Mutations in an antibody Fv against an alphaproteobacterial glyoxalase

The binder, an antibody Fv, covered a surface of the glyoxalase made of a helix rich in acidic residues and the strands and loops beside it, where charged side chains mixed with a few hydrophobic ones. The structures were models, and computation, not measurement, decided whether a mutation strengthened binding, weakened it or left it alone.

Target: MPNAKPTVTKFQGARLIPNLVYHDADEAIIWLDRAFGFTVLLRVEGEGGRIDHAQLVRGEMMIMLSSTRDDAYGKNFDTPKVAGISTQGAYIIVEDVAAAYERALAAGAQAIMPLRTQDYGGEGFTVSDPEGHIWSFGDYDPWV

Starting design: VH: QVQLQQSGADLVRPGASVKLSCTASGFTYKYFQIHWVKQRPEQGLEWIGRISLYFGTIKYAPKFQDKATLTADTSSNTAYLQLSSLTSEDTAVYYCGRRTILDSWGQGTTLTVSS VL: DIVMTQSQKLMSTSVGDRVSITCKASQIVNIMLAWYQQKPGQSPKPLIYLASTRFTGVPDRFTGSGSGTDFTLTINNVQSDDLADYFCLQNFYYPLTFGAGTKLELK

The two are predicted to dock like this:
């Protein structure tokens, strides 16, 4: 089979991107890499040491985050630790769930649902990060 | 511009305790950490620990867990490093630094432990 | 603890030269690596964070590079004001750890 030259396409990544706020965004950027492997792609420093915007990537996935803001827009967001509860979480599909769990705990994540087999197959766990955001990991792929 | 003002040099006897201070000013965003670093001549820099000024959460380096106590007073934006059971090994310059990236450093406090 | 090794303790240079100071981590720290300059009797001055990002006000003749375990601070067109100690810091894992430093002096 003769193959055409592969076409180099522009970046293609997830079109849904979580956008979180943290009080200590510096620590969050480092922690999310240490715990979950999200590596900083872009970091925009604001006044007085706040982070105006950051983009963290892992493969095709991206997380956006920023320091909290006191303006009218920013007052719609706070951390679960301050608010007392979270109204959402993220589900991240990984190949080695046990390794992801060990890594998260070693970084200080708090287990909400420890690593276990799921009724629908595969393994999964749910943790909170240091500011209370909720993260679930599993090898269940709802697309297949 | 953020400034970190540290307490002045101190001369103390072995076995005593000392409390060093670091006061932050000039910041507009209050959610940051204060880190403490020990520097001895010819021995380099050692990270002692850090405290989140707003939340009060603390991390210590293992070698300093039984030597150092970190506290903070948010009303005065001041972090404190208490060193206990002082020995000659505690003679050093102690720095405070702001944020995990240490973008601001205090002027340093020289501590001398001498009989 | 992650050991940060700066293999050269002392480097001699001349004004106008390019020098490279290396720092090696005993474990992968991704890009969570910073560089500081310190002159005798002074507190450290921030130069580089996230391996390659200059702090505000740092001249662009200072550049940082590397990722993982191997990092380099390069000073182009060395000035007499650049004669100082230089050390790296990893802030990926607790405890934070510093390199032992590299002193840059005139030939």
């Amino acid at each position: 089979m003769p193959n055409a030259k592969p076409t180099v396409t522009k970046f293609q990544g997830a079109r849904l991107i979580p956008n979180l706020v943290y009080h200590d965004a510096d620590e969050a950027i480092i922690w999310l890499d240490r715990a979950f492997g999200f590596t900083v792609l872009l970091r925009v420093e604001g006044e007085g040491g706040r982070i105006d915007h950051a983009q963290l990537v892992r493969g095709e996935m991206m997380i956006m985050l920023s320091s909290t803001r006191d303006d009218a827009y920013g007052k719609n967001f706070d951390t679960p630790k301050v608010a007392g509860i979270s109204t959402q979480g993220a589900y991240i599909i990984v190949e080695d769930v046990a390794a992801a769990y060990e890594r998260a705990l070693a970084a200080g994540a708090q287990a909400i649902m420890p690593l276990r087999t799921q009724d629908y197959g595969g393994e999964g766990f749910t943790v909170s990060d240091p500011e209370g955001h909720i993260w679930s990991f599993g090898d269940y792929d709802p697309w297949v | 511009q953020v400034q970190l003002q540290q307490s002045g040099a101190d001369l103390v006897r072995p076995g005593a305790s000392v409390k060093l201070s670091c006061t932050a000013s000039g910041f507009t965003y209050k959610y940051f950490q204060i880190h403490w670093v020990k520097q001895r001549p010819e021995q380099g820099l050692e990270w002692i620990g850090r405290i989140s000024l707003y939340f009060g959460t603390i991390k210590y380096a293992p070698k300093f867990q039984d030597k150092a106590t970190l506290t903070a007073d948010t009303s005065s934006n001041t972090a404190y490093l208490q060193l206990s059971s002082l020995t000659s090994e505690d003679t050093a310059v102690y720095y405070c630094g702001r944020r995990t990236i240490l973008d601001s450093w205090g002027q340093g406090t020289t501590l001398t432990v001498s009989s | 603890d992650i050991v940060m090794t700066q293999s050269q303790k002392l480097m001699s240079t001349s004004v106008g030269d390019r020098v490279s100071i290396t720092c090696k981590a005993s474990q992968i720290v991704n890009i969570m690596l910073a560089w500081y300059q310190q002159k005798p009797g002074q507190s450290p001055k921030p130069l580089i964070y996230l391996a390659s990002t200059r702090f505000t006000g740092v001249p662009d003749r200072f550049t940082g590079s590397g990722s993982g375990t191997d990092f380099t601070l390069t000073i182009n067109n060395v000035q007499s004001d650049d004669l100082a100690d230089y050390f790296c810091l990893q802030n990926f894992y607790y405890p934070l750890t510093f390199g032992a430093g590299t002193k840059l002096e005139l030939k």

Binder residues carry the prefix H: for the heavy chain or L: for the light chain, and target residues have none. Numbering is sequential along each chain. Each variant was made from, and compared with, the best design so far, called the reference.

H:R99H replaced a CDR-H3 arginine that formed salt bridges with D26 and E45 and hydrogen-bonded to the backbone of G49, close to the like charge of R43. The variant came out far behind in the prediction, and its placement on the target was uncertain. Histidine, shorter and mostly neutral, probably could not bridge the two carboxylates.

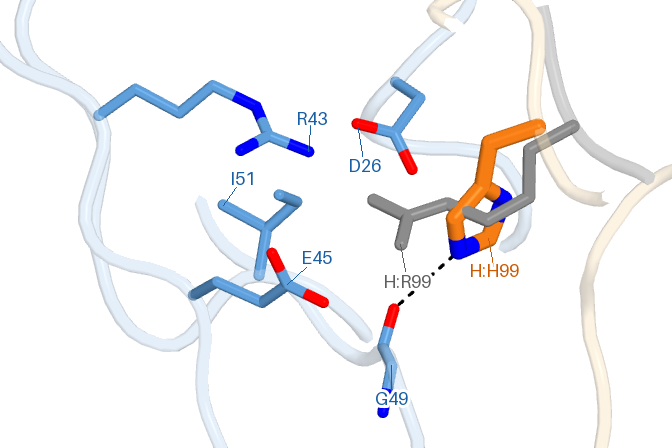
H:R99H near D26, R43, E45 and G49, with the old side chain in gray, the new one in orange and target residues in blue. Here and below, any dashes link polar atoms that lie close in one sampled model; the text counts only contacts that most of the models share.

H:F55D changed a CDR-H2 phenylalanine that lay against H23 and V82. Predicted affinity increased. The aspartate formed a salt bridge with K81, and H:Y54 settled against D24, although L:L50 lost contact with V40. The charge pair was probably worth more than the ring's packing. This variant became the reference.

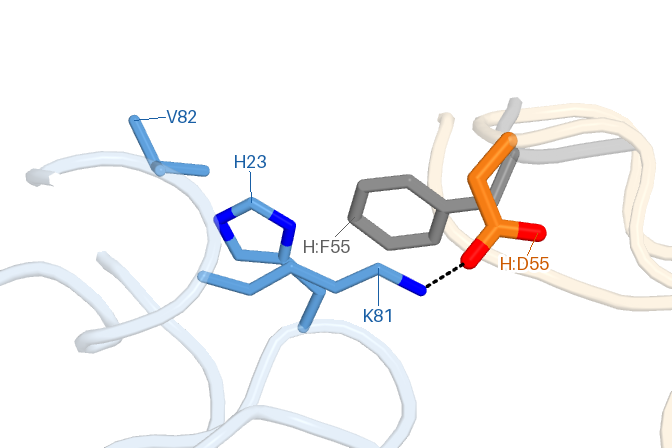
H:F55D with H23, K81 and V82.

H:D55Q put a neutral amide in place of the aspartate paired with K81. It was predicted to impair binding severely, and no reliable complex emerged. Glutamine can form hydrogen bonds but offers neither a negative charge nor a ring to pack, which may explain the loss.

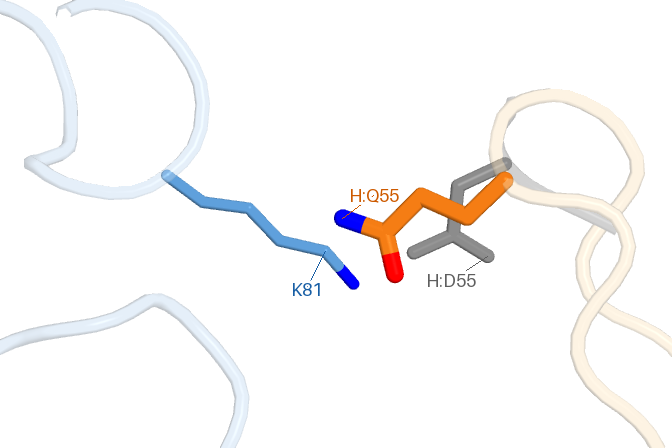
H:D55Q beside K81, overlaid on the reference pose.

H:D55K reversed the charge of the same partner of K81. Predicted affinity decreased sharply, with no dependable binding arrangement. A lysine here would be expected to repel the target lysine that aspartate had attracted.

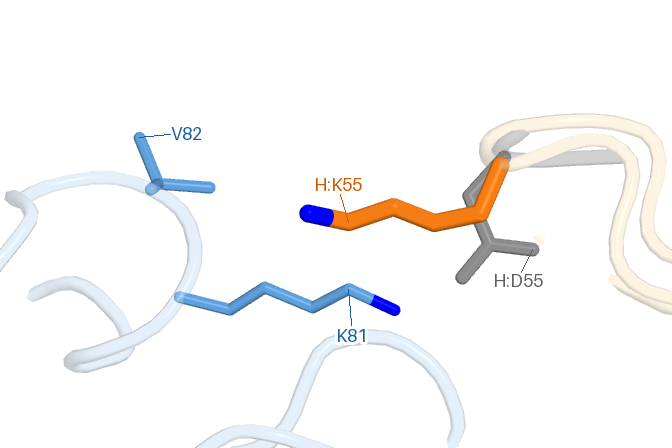
H:D55K with K81 and V82, overlaid on the reference pose.

H:Y31R exchanged a CDR-H1 tyrosine that rested on H23. The mutation was predicted to be very damaging, and the model could not place the binder with confidence. A flexible, charged chain may have been a poor substitute for a flat ring against the histidine.

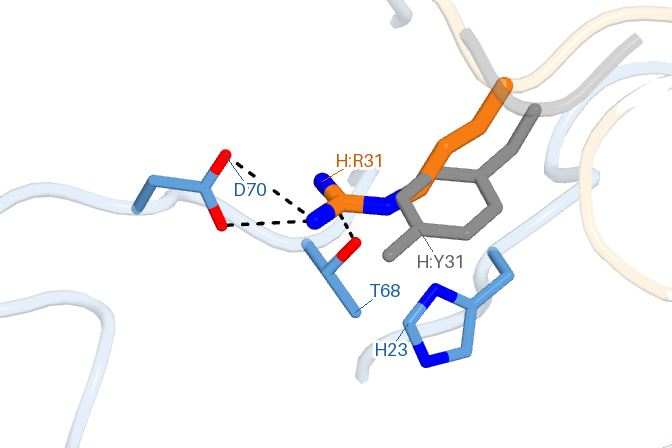
H:Y31R with H23, T68 and D70.

H:Y29S shortened a CDR-H1 tyrosine that packed against H23, R50 and S67 and hydrogen-bonded to the backbones of H23 and T68, as well as to the T68 side chain. It fell far behind in the prediction, leaving the docking in doubt. Serine kept a hydroxyl, but presumably lacked the reach and bulk to serve these partners.

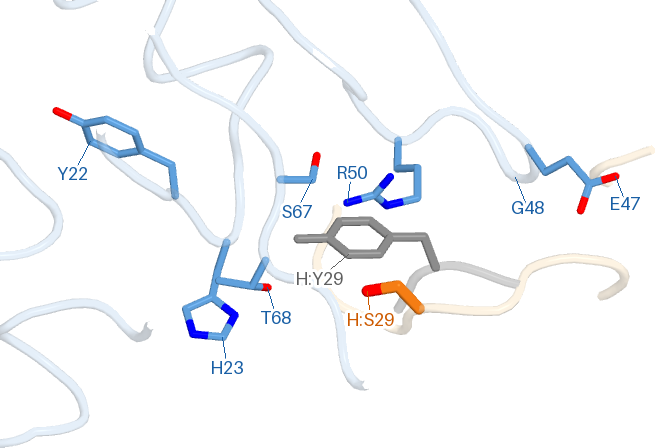
H:Y29S among H23, R50, S67 and T68.

L:M32L altered a CDR-L1 methionine lying against I29, I30 and D33 on the helix. A large drop in affinity was predicted, and the complex had no trustworthy structure. Leucine is similarly hydrophobic, so the site may have depended on the flexible, unbranched shape of methionine.

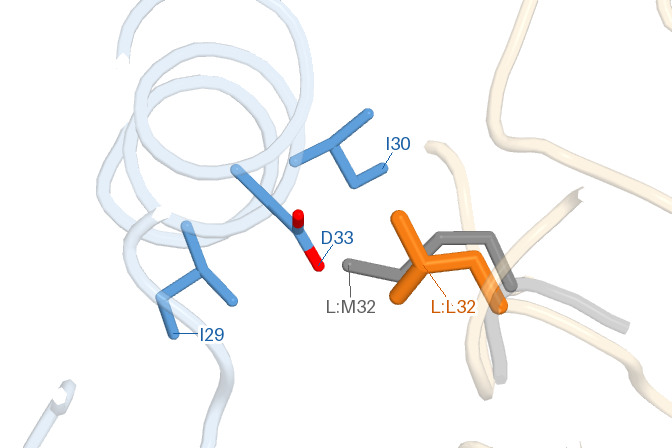
L:M32L with I29, I30 and D33.

H:Y29H put an imidazole in place of the tyrosine that contacted H23, R50, S67 and T68. It was predicted to impair binding greatly, with no clear pose. Together with the serine variant, this suggested that a ring or a polar group was not enough, and that the site needed tyrosine's full length and terminal hydroxyl.

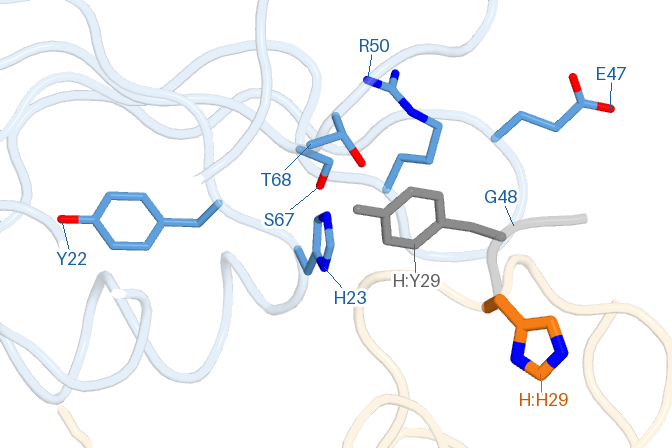
H:Y29H among H23, R50, S67 and T68, overlaid on the reference pose.

H:R50D changed a CDR-H2 arginine that only grazed E27. Predicted affinity decreased steeply, and the binder's position was unresolved. So slight a contact did not explain the size of the loss, though a new carboxylate near the acidic helix may have been repelled.

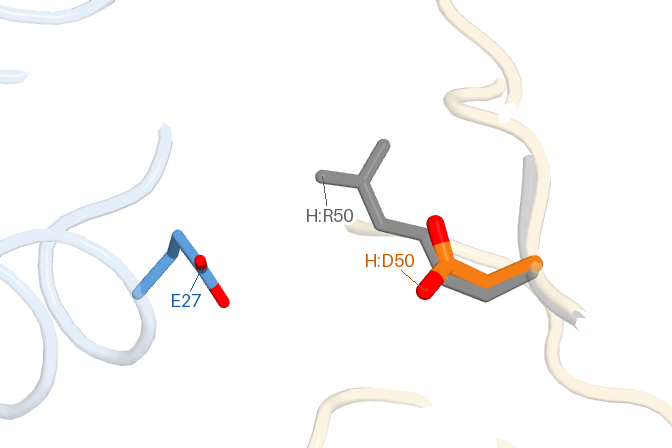
H:R50D near E27, overlaid on the reference pose.

H:T100L enlarged a CDR-H3 threonine that sat against D26 and I30. The variant trailed far behind in the prediction and gave no convincing complex. Leucine may have been too bulky for the space, or too nonpolar beside D26.

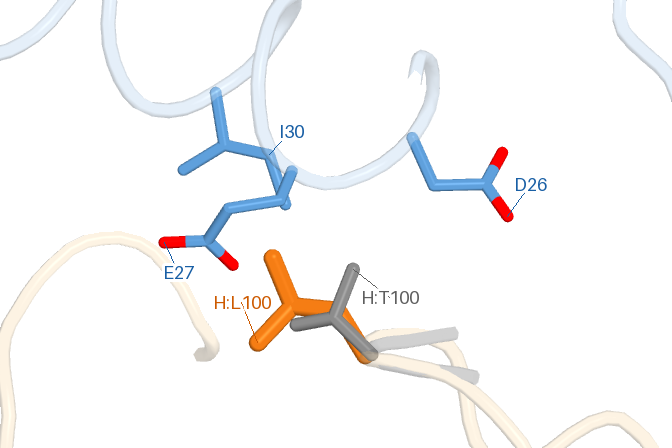
H:T100L with D26, E27 and I30, overlaid on the reference pose.

L:F92T replaced a CDR-L3 phenylalanine that packed against D33 and R34 and hydrogen-bonded to R34 through its own backbone. This was predicted to be highly damaging. Threonine only brushed I30 and D33. H:R50 gained a salt bridge with E27, but L:M32 lost I29 and L:Y49 lost both its hydrogen bond and its packing with R43. The ring had probably helped to seat the light chain on the helix.

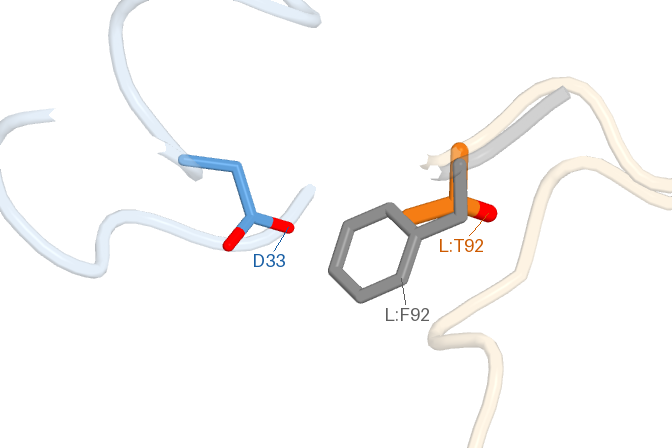
L:F92T near D33, with the reference binder overlaid on the variant's pose.

L:N30S shortened a CDR-L1 asparagine that hydrogen-bonded to D33. The variant came out ahead in the prediction. Serine kept the hydrogen bond, while L:I31 lost contact with V40, so the contacts did not account for the gain. The smaller donor may simply have fitted more easily. The mutation joined H:F55D in the reference.

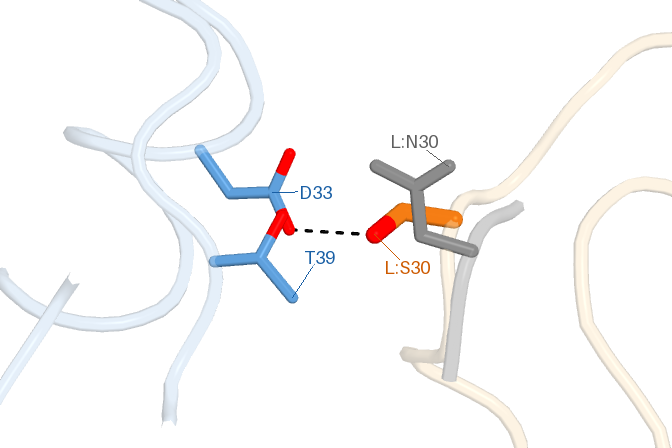
L:N30S with D33 and T39.

L:L50W enlarged a CDR-L2 leucine that made only marginal contact with R43. It was predicted to improve binding. Tryptophan packed against I29, V40 and R43, L:Y49 gained a hydrogen bond to E45, and L:T53 gained one to R43. H:R99 also no longer sat close to the positive charge of R43. The indole probably covered a hydrophobic patch between helix and strand that leucine had left underused. This mutation was carried into the reference too.

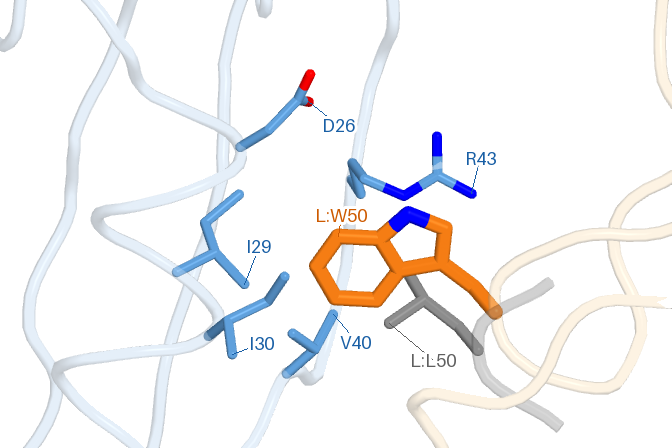
L:L50W with I29, I30, V40 and R43.

L:M32W placed an indole where methionine, in this reference, touched I30. Predicted affinity decreased greatly. Tryptophan reached I29, I30, D33 and V40 and hydrogen-bonded to D33, but H:Y54 lost its contact with D24 and L:T53 its hydrogen bond to R43. The rigid ring may have won its local contacts by shifting the rest of the interface. Like leucine, it lacked methionine's slender, adaptable shape.

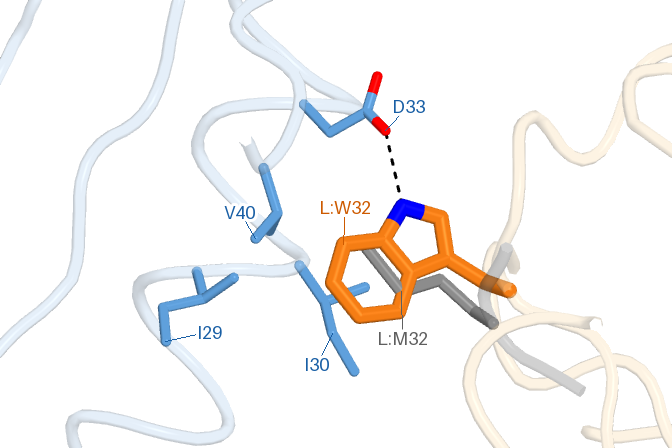
L:M32W with I29, I30, D33 and V40.

H:D55Y replaced the aspartate that was salt-bridged to K81 with an aromatic residue. It came out behind in the prediction, though less severely than glutamine or lysine had against their reference. Tyrosine packed against H23, K81 and E131, but the salt bridge was gone and H:Y54 left D24. Ring packing appeared to be a partial substitute for the charge pair, as with the original phenylalanine.

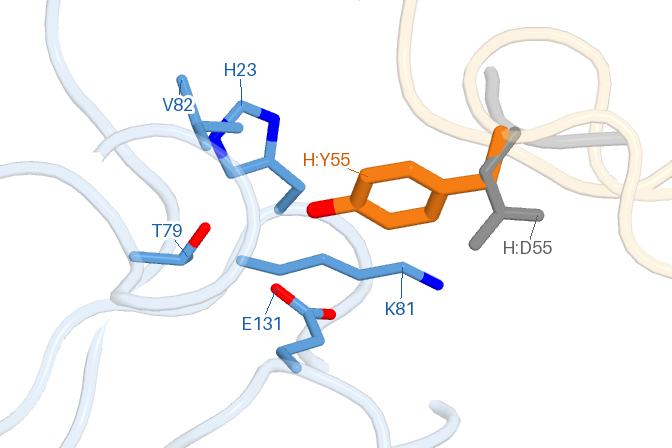
H:D55Y with H23, K81, V82 and E131.

The best design overall was H:F55D+L:N30S+L:L50W. It came out far ahead of the starting design in the prediction, and its interface was modelled with confidence.

Final design: VH: QVQLQQSGADLVRPGASVKLSCTASGFTYKYFQIHWVKQRPEQGLEWIGRISLYDGTIKYAPKFQDKATLTADTSSNTAYLQLSSLTSEDTAVYYCGRRTILDSWGQGTTLTVSS VL: DIVMTQSQKLMSTSVGDRVSITCKASQIVSIMLAWYQQKPGQSPKPLIYWASTRFTGVPDRFTGSGSGTDFTLTINNVQSDDLADYFCLQNFYYPLTFGAGTKLELK

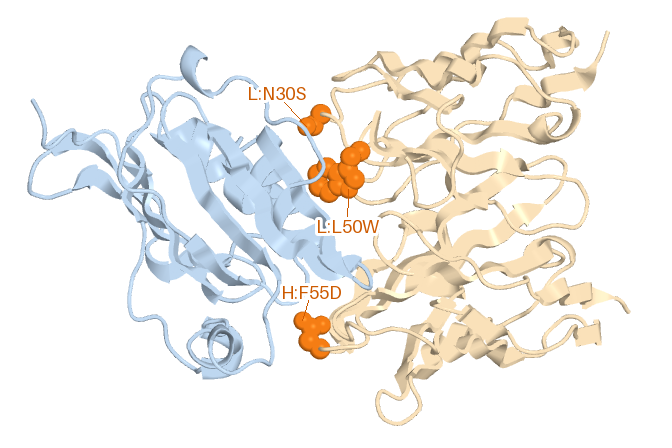
The final complex, with the target in pale blue, the binder in pale orange and the side chains that differ from the start as orange spheres.

For this target, the predictions favored matching charges on the heavy chain: arginine at H:99 for D26 and E45, aspartate at H:55 for K81, and the original arginine at H:50 near E27. They favored tyrosine at H:29 to reach H23, R50, S67 and T68, and tyrosine at H:31 against H23. On the light chain they preferred large aromatics, with phenylalanine at L:92 over D33 and R34, and tryptophan at L:50 over I29, V40 and R43. Against the helix, modest side chains did best: serine at L:30 bonding to D33, with methionine at L:32 and threonine at H:100 on I30. H:Q33, L:Y49 and L:Y94 supplied further hydrogen bonds but were never varied.

The predictions argued against a neutral or positive residue facing K81, an acid facing E27, histidine at H:99, and smaller residues at H:29 or L:92. They also disfavored leucine at H:100 and branching or bulk at L:32, where even added contacts came with weaker predicted binding.